# Side-chain changes in a nanobody designed against a ribbon-helix-helix protein

The target is a ribbon-helix-helix domain-containing protein from *Azospirillum lipoferum*.

Target sequence: MQWPVIVSRTVPLSDRRAKLRLESIIWNGLEEIAEQQRRPLRELCDEVNGNRPFGVALNSAIRSYVLDYFRRAERTPNNI

Starting nanobody (numbered sequentially, not by an antibody scheme): EVQLVESGGGLVQAGGSLRLSCVASGITVSKTYLAWYRQPPGNERDWVATIGLIVPTYADSVKGRFTVSRDNAKNTLYLQMNSLEPEDTATYYCWDEDNGIWGQGTLVTVSS

The two are predicted to dock like this:
Amino acid sequence: MQWPVIVSRTVPLSDRRAKLRLESIIWNGLEEIAEQQRRPLRELCDEVNGNRPFGVALNSAIRSYVLDYFRRAERTPNNI
Amino acid sequence: EVQLVESGGGLVQAGGSLRLSCVASGITVSKTYLAWYRQPPGNERDWVATIGLIVPTYADSVKGRFTVSRDNAKNTLYLQMNSLEPEDTATYYCWDEDNGIWGQGTLVTVSS
Repeated sequence: MQWPVIVSRTVPLSDRRAKLRLESIIWNGLEEIAEQQRRPLRELCDEVNGNRPFGVALNSAIRSYVLDYFRRAERTPNNI
Repeated sequence: EVQLVESGGGLVQAGGSLRLSCVASGITVSKTYLAWYRQPPGNERDWVATIGLIVPTYADSVKGRFTVSRDNAKNTLYLQMNSLEPEDTATYYCWDEDNGIWGQGTLVTVSS
């Protein structure tokens, strides 16, 4: 078993270009959500940035967003 | 590796001024959302100011008294604190808003 690799990527947000350090599995989760929703990854990150609580770092908010997305998918009533 | 190192704290009388510094490595200050927070003794950390790419923003309690600035050549963020009050006594921290990295803090004590 290998630990998740931290990957740095620059995301062009509406207010800045953010160089974000996130686990590779979180980046993969973001890409999967973007594909499912037919939205570019930058738009998802912008939405998370705009909705995150004050004082919460962007990378932490993105991590929480990805985890909550897949947890909710498991709990949807008619979800397979 | 990202590091933020604050300095410039100390003891100052009410009405005085101090300038705090935050020297960064592993990030570029001119391209990073950075903020100042402070933690009064026995309390939670409170937001003080954010320096973004366009216009800095400030907590209401410090507007007109505190100013953020940066020196890109030294990769350093500054907090100029004027008209200090005893309520400004706190440990002041620099924070990388995108990646959640804190400095070690620098103590400011304002005596009456």

All structures and outcomes below are computed predictions rather than measurements.

## 1. N99->S

What N99->S produces is much weaker predicted binding. In the parent sequence, N99 of CDR3 hydrogen-bonds to the backbone of target K19 and R21 and rests against R21, while its own backbone bonds to target N59. The mutant cannot be placed reliably on the target, perhaps because serine lacks the reach and paired donor and acceptor of an amide. N99 stays.

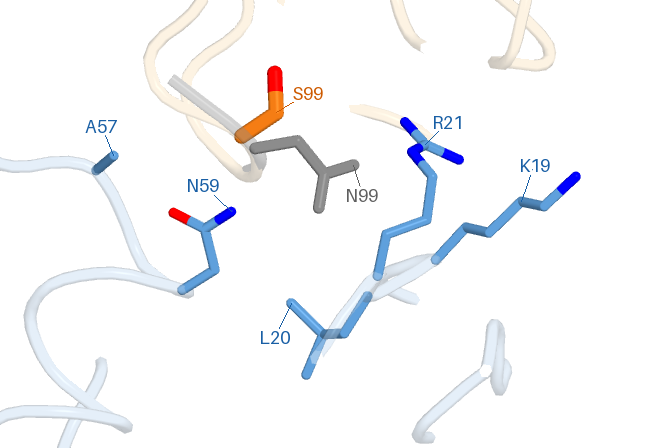
N99->S, with the old side chain in gray, the new one in orange, and target K19, L20, R21, A57 and N59 in blue. Throughout, dashed lines are the polar contacts of just the one model drawn; the text counts only contacts that most of the models share.

## 2. D98->S and N99->F

After D98->S and N99->F, the binder is predicted to hold the target far more loosely than the parent sequence does. D98, also in CDR3, forms a salt bridge with target R16, lies against L20 and pairs backbone to backbone with N59. Serine has no charge, and phenylalanine cannot make the side-chain hydrogen bonds of N99. Either loss could explain why no dependable complex emerges, and both changes are dropped.

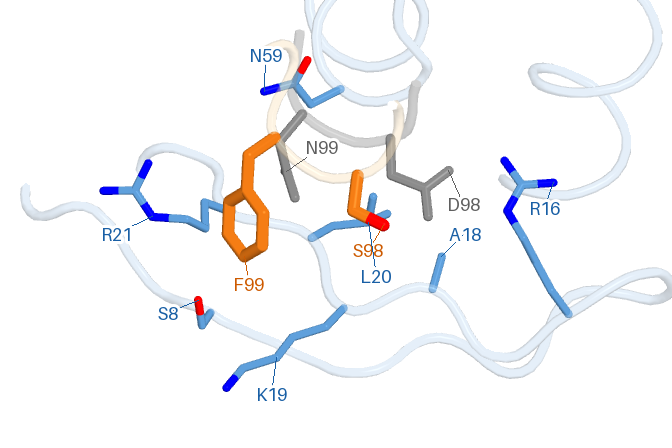
D98->S and N99->F, overlaid on the parent pose near target R16, K19, L20 and R21.

## 3. E97->L

Computed scoring places E97->L far below the parent sequence. E97 of CDR3 lies along target R52 and forms a salt bridge with it, while its backbone bonds to that of target L58. The mutant's position is uncertain. Leucine offers similar bulk without the charge, suggesting that packing alone does not satisfy the arginine.

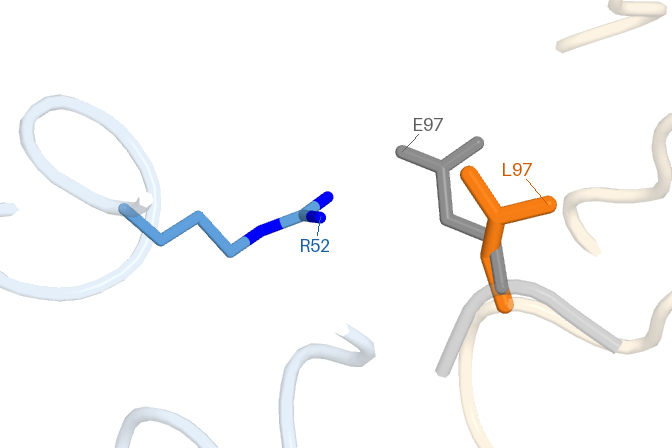
E97->L, overlaid on the parent pose beside target R52.

## 4. L53->T and E97->Y

Together, L53->T and E97->Y produce much weaker modelled binding. L53 of CDR2 leans on target R16, and threonine offers that arginine less nonpolar surface. Tyrosine at 97 cannot form the salt bridge to target R52. With no trustworthy pose, the two effects cannot be separated, and neither change is kept.

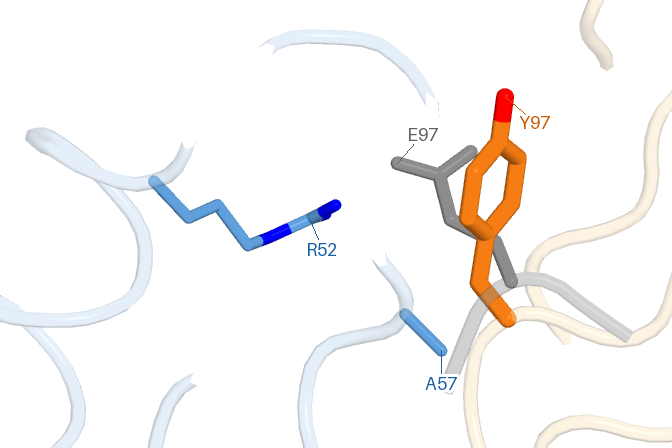
E97->Y, overlaid on the parent pose near target R52 and A57.

## 5. D98->S and G100->R

With D98->S and G100->R, the expected grip on the target is far looser than that of the parent sequence. G100 of CDR3 only grazes target A57 and N59. An arginine there may crowd the loop or be repelled by this basic site, while serine at 98 forfeits the charge pairing with target R16. No reliable complex is available to distinguish these possibilities.

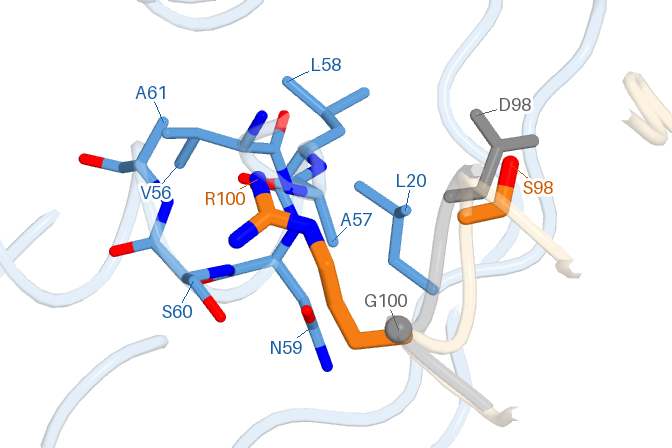
G100->R and D98->S, overlaid on the parent pose near target L20, A57, L58 and N59.

## 6. W95->F and D98->E

Prediction ranks W95->F with D98->E far below the parent sequence. W95 of CDR3 covers the target loop formed by G55, V56 and A57. Both changes are conservative, yet the binder finds no well-defined placement. The smaller ring may cover too little of the loop, or the longer acid may fit poorly beside target R16.

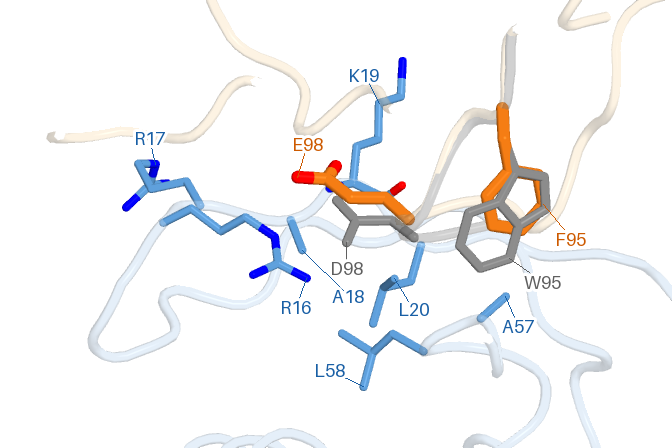
D98->E and W95->F, overlaid on the parent pose near target R16, L20, A57 and L58.

## 7. W95->L and E97->Y

What W95->L and E97->Y produce is a large fall in predicted affinity. Leucine lacks the flat face that tryptophan presents to target G55 through A57, and tyrosine removes the negative charge opposite target R52. The binding mode is unresolved, and either change could be responsible. The starting design remains the parent sequence.

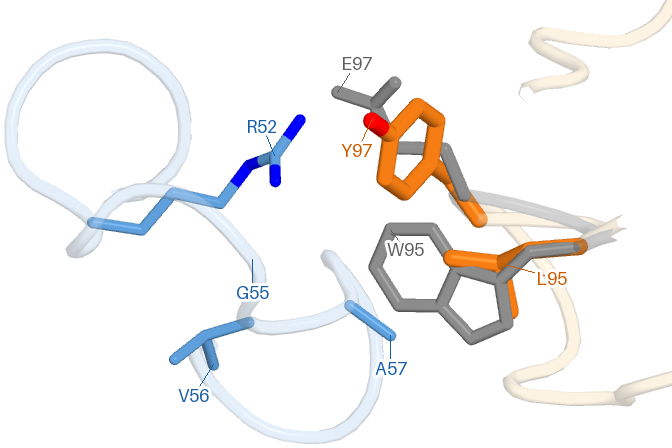
E97->Y and W95->L, overlaid on the parent pose near target R52, G55, V56 and A57.

## 8. K31->R

After K31->R, the binder is predicted to hold the target more tightly than the parent sequence does. K31 of CDR1 only brushes target R17, and the arginine makes similarly light contact with R16 and R17. Nearby, binder Y33, which already rests on target R16, gains a hydrogen bond to target D15. Since the charge at 31 is unchanged, the benefit may come indirectly from an adjustment of CDR1. R31 is carried forward.

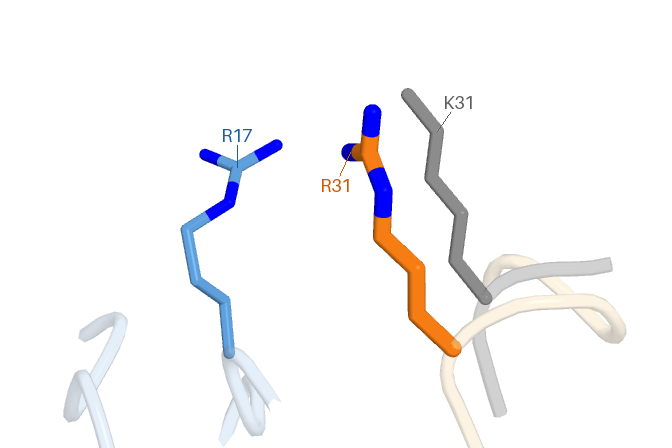
K31->R, shown with target R17.

## 9. E97->L

Computed scoring puts E97->L far below the parent sequence, which now carries R31. Leucine again removes the carboxylate that pairs with target R52, and again no convincing pose results. The gain in CDR1 does not appear to make this salt bridge dispensable.

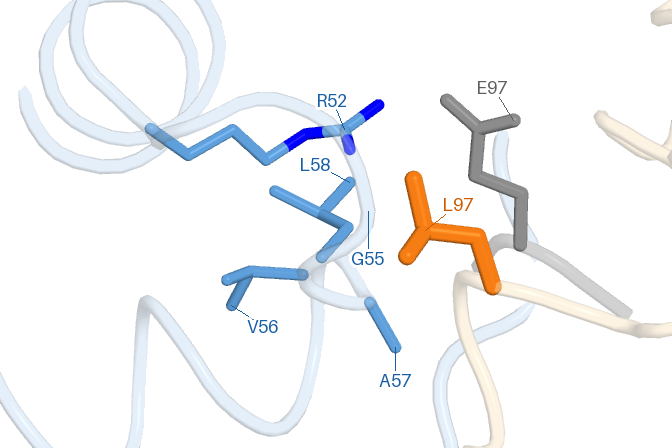
E97->L, overlaid on the parent pose near target R52 and G55 through L58.

## 10. L53->Q and D98->E

The combination of L53->Q and D98->E produces much weaker predicted binding. Q53 still lies against target R16. E98 keeps the salt bridge to R16 and the contacts with L20 and N59, adding packing against target A18 and L58 and a backbone hydrogen bond to L58. Binder Y33, however, loses its bond to target D15. These contacts do not readily explain so large a drop, and they show that a busier interface need not be a better one. Both changes are discarded.

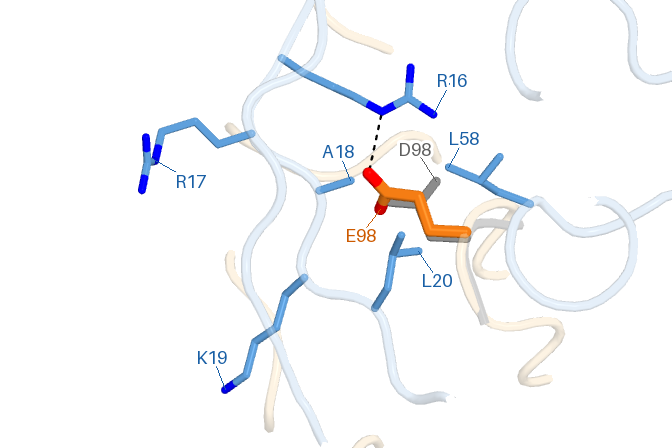
D98->E, shown with target R16, A18, L20 and L58.

## 11. Y33->D and D98->L

After Y33->D and D98->L, the modelled hold on the target is far looser than that of the parent sequence. Aspartate at 33 removes the ring that rests on target R16 and puts a like charge near target D15. Leucine at 98 cannot form a salt bridge with R16. Either could be costly, but the complex is too uncertain to say which.

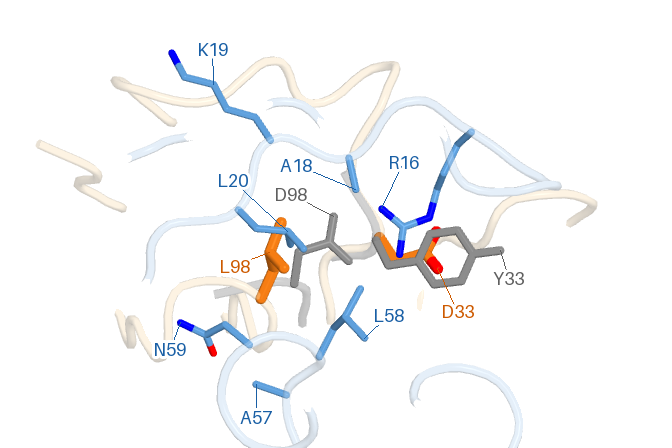
D98->L and Y33->D, overlaid on the parent pose near target R16, L20 and N59.

## 12. Y33->Q and L53->P

Prediction places Y33->Q with L53->P above the parent sequence. Q33 gives up the hydrogen bond to target D15 and only skims R16, whereas P53 packs against R16 as leucine did. The contacts alone do not account for the gain. Proline may stiffen CDR2 in a useful shape, or glutamine may leave R16 more room, but neither change is tested alone. Both join R31 in the parent sequence.

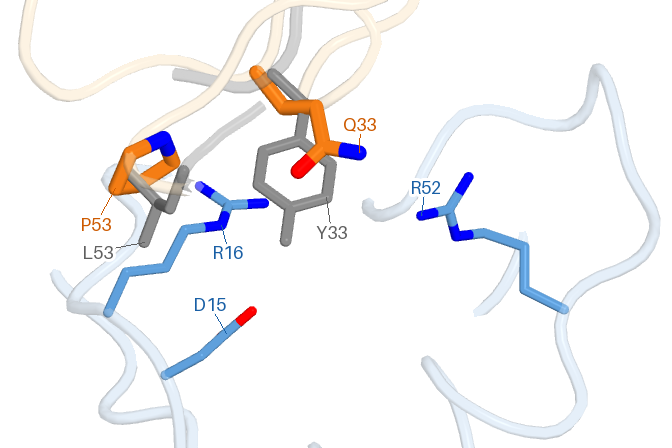
Y33->Q and L53->P, shown with target D15, R16 and R52.

## 13. D98->P

What D98->P produces is far weaker computed binding. The binder has no settled position once the acid facing target R16 is gone. Proline also lacks a backbone NH and restricts the main chain, which may disturb the pairing with target N59. The residue accepted at position 53 is therefore rejected at 98.

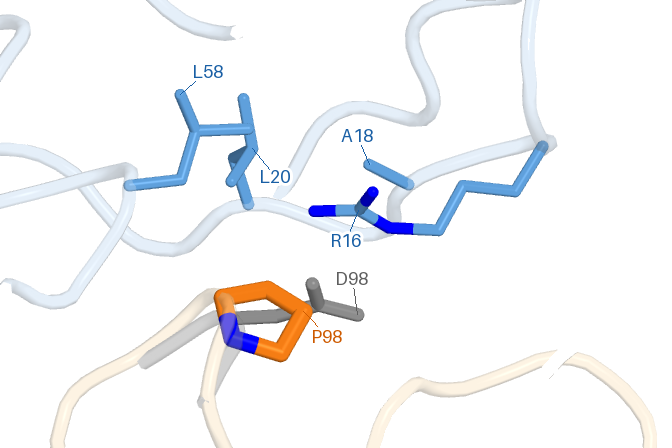
D98->P, shown with target R16, A18, L20 and L58.

## 14. W95->Y and D98->E

With W95->Y and D98->E, the binder is expected to hold the target much more loosely than the parent sequence does. An aromatic ring remains available for target G55 through A57, and an acid for R16, yet no reliable pose is found. As in mutant 6, size and shape seem to matter at one or both positions, beyond chemical class.

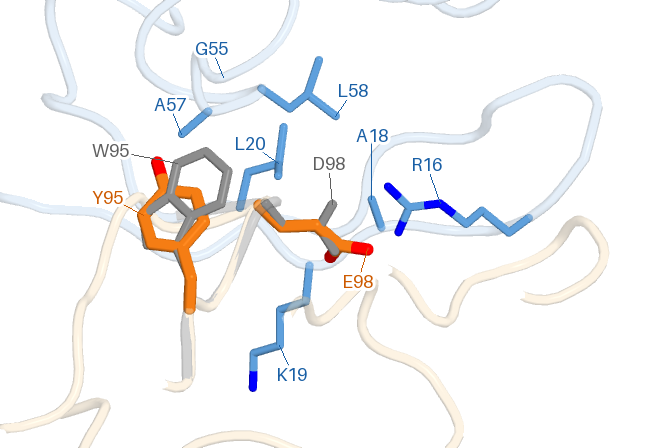
D98->E and W95->Y, overlaid on the parent pose near target R16, L20, G55 and A57.

## 15. W95->V

Computed scoring sets W95->V far below the parent sequence. Valine makes no persistent contact with the target, so the packing against G55, V56 and A57 disappears. Binder E97 also loses its salt bridge to target R52. New backbone hydrogen bonds, from E97 to target R52 and from D98 to target L58, do not compensate. This isolated change suggests that the broad indole both covers the target loop and helps position neighbouring CDR3 residues.

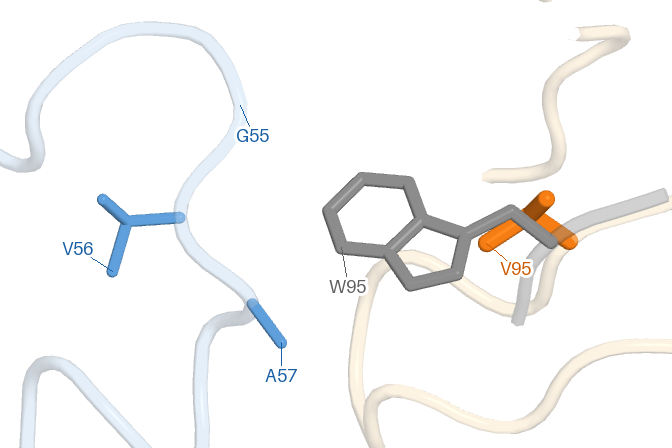
W95->V, shown with target G55, V56 and A57.

## 16. E97->Q

E97->Q produces much weaker predicted binding to the target. Glutamine keeps the backbone hydrogen bond with target L58, but the salt bridge and packing with R52 are lost and the binder shifts position. Because the amide is nearly the same size as the acid, this points to charge as the key property at 97, consistent with the leucine and tyrosine mutants.

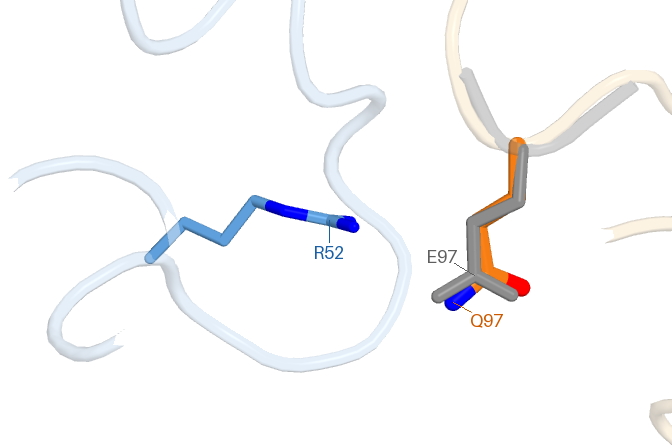
E97->Q, shown with target R52.

## 17. D98->I and N99->S

After D98->I and N99->S, the predicted grip is far looser than that of the parent sequence. Isoleucine offers no charge to target R16, and serine probably cannot span the backbone of target K19 and R21. The complex is poorly defined. N99->S alone is damaging in mutant 1, so the share due to isoleucine is unknown.

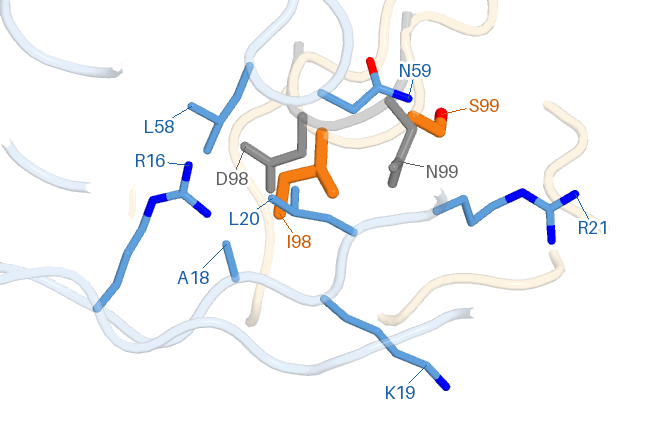
D98->I and N99->S, overlaid on the parent pose near target R16, K19, R21 and N59.

## 18. W95->M and D98->F

Modelling ranks W95->M with D98->F far below the parent sequence. A flexible chain replaces the rigid ring against target G55 through A57, and a bulky neutral ring replaces the acid at target R16. No credible placement emerges, suggesting that general hydrophobicity cannot stand in for these particular contacts.

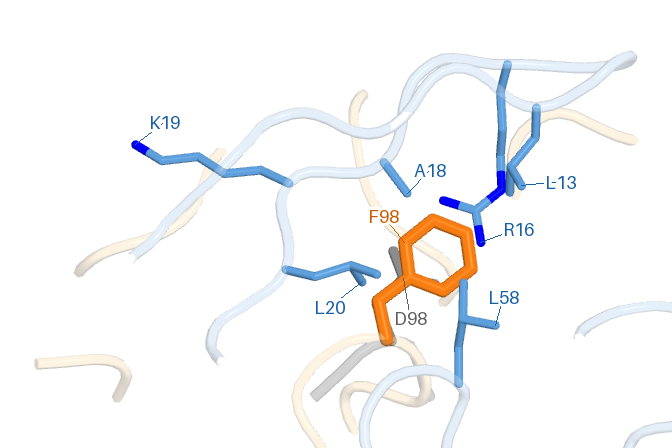
D98->F, overlaid on the parent pose near target L13, R16, L20 and L58.

## 19. E97->W and D98->K

What E97->W and D98->K produce is much weaker expected binding. The acids that pair with target R52 and R16 are both removed, and lysine brings a positive charge toward an already basic surface. Lost attraction, repulsion and crowding are all plausible, although no dependable pose confirms them. The parent sequence is retained.

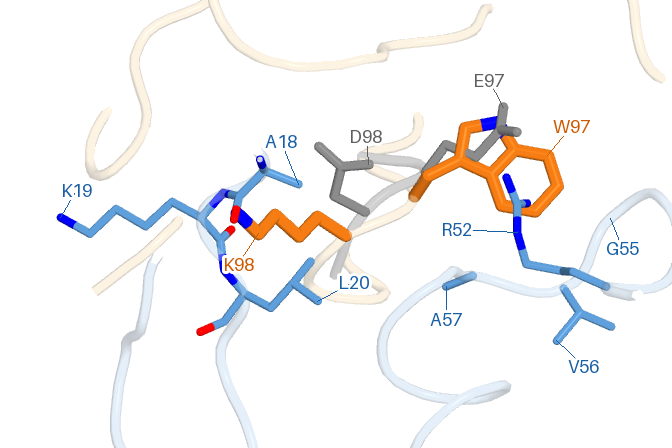
E97->W and D98->K, overlaid on the parent pose near target K19, L20, R52 and A57.

## Final design and interface preferences

The best design carries K31->R, Y33->Q and L53->P. It is predicted to bind far better than the starting nanobody, through a confidently modelled interface.

Final sequence: EVQLVESGGGLVQAGGSLRLSCVASGITVSRTQLAWYRQPPGNERDWVATIGPIVPTYADSVKGRFTVSRDNAKNTLYLQMNSLEPEDTATYYCWDEDNGIWGQGTLVTVSS

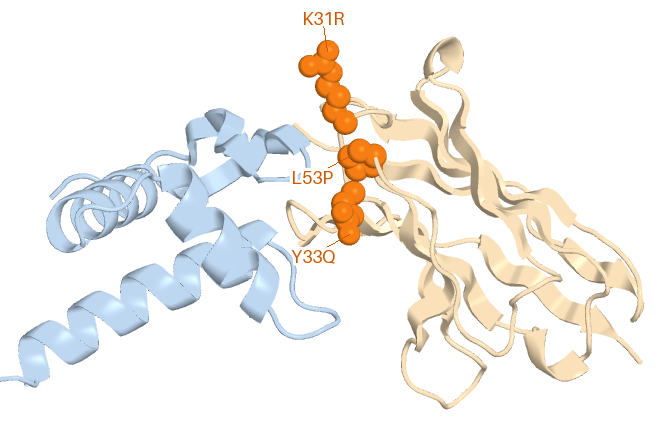
The final complex, with the target in pale blue, the binder in pale orange and the side chains that differ from the start as orange spheres.

The predictions favor an interface carried by the original CDR3. This means tryptophan at 95 over target G55 through A57, glutamate at 97 opposite target R52, aspartate at 98 opposite target R16, and asparagine at 99 against the backbone of target K19 and R21. The CDR3 main chain also bonds to target L58 and N59. Framework W47 rests on target F54, although its importance is untested.

The predicted gains lie in CDR1 and CDR2, with arginine at 31 and the combination of glutamine at 33 and proline at 53. The predictions disfavor shrinking W95, removing either CDR3 acid or replacing the amide at 99. Even D98->E warrants caution, since every mutant containing it fares much worse, though always alongside another change.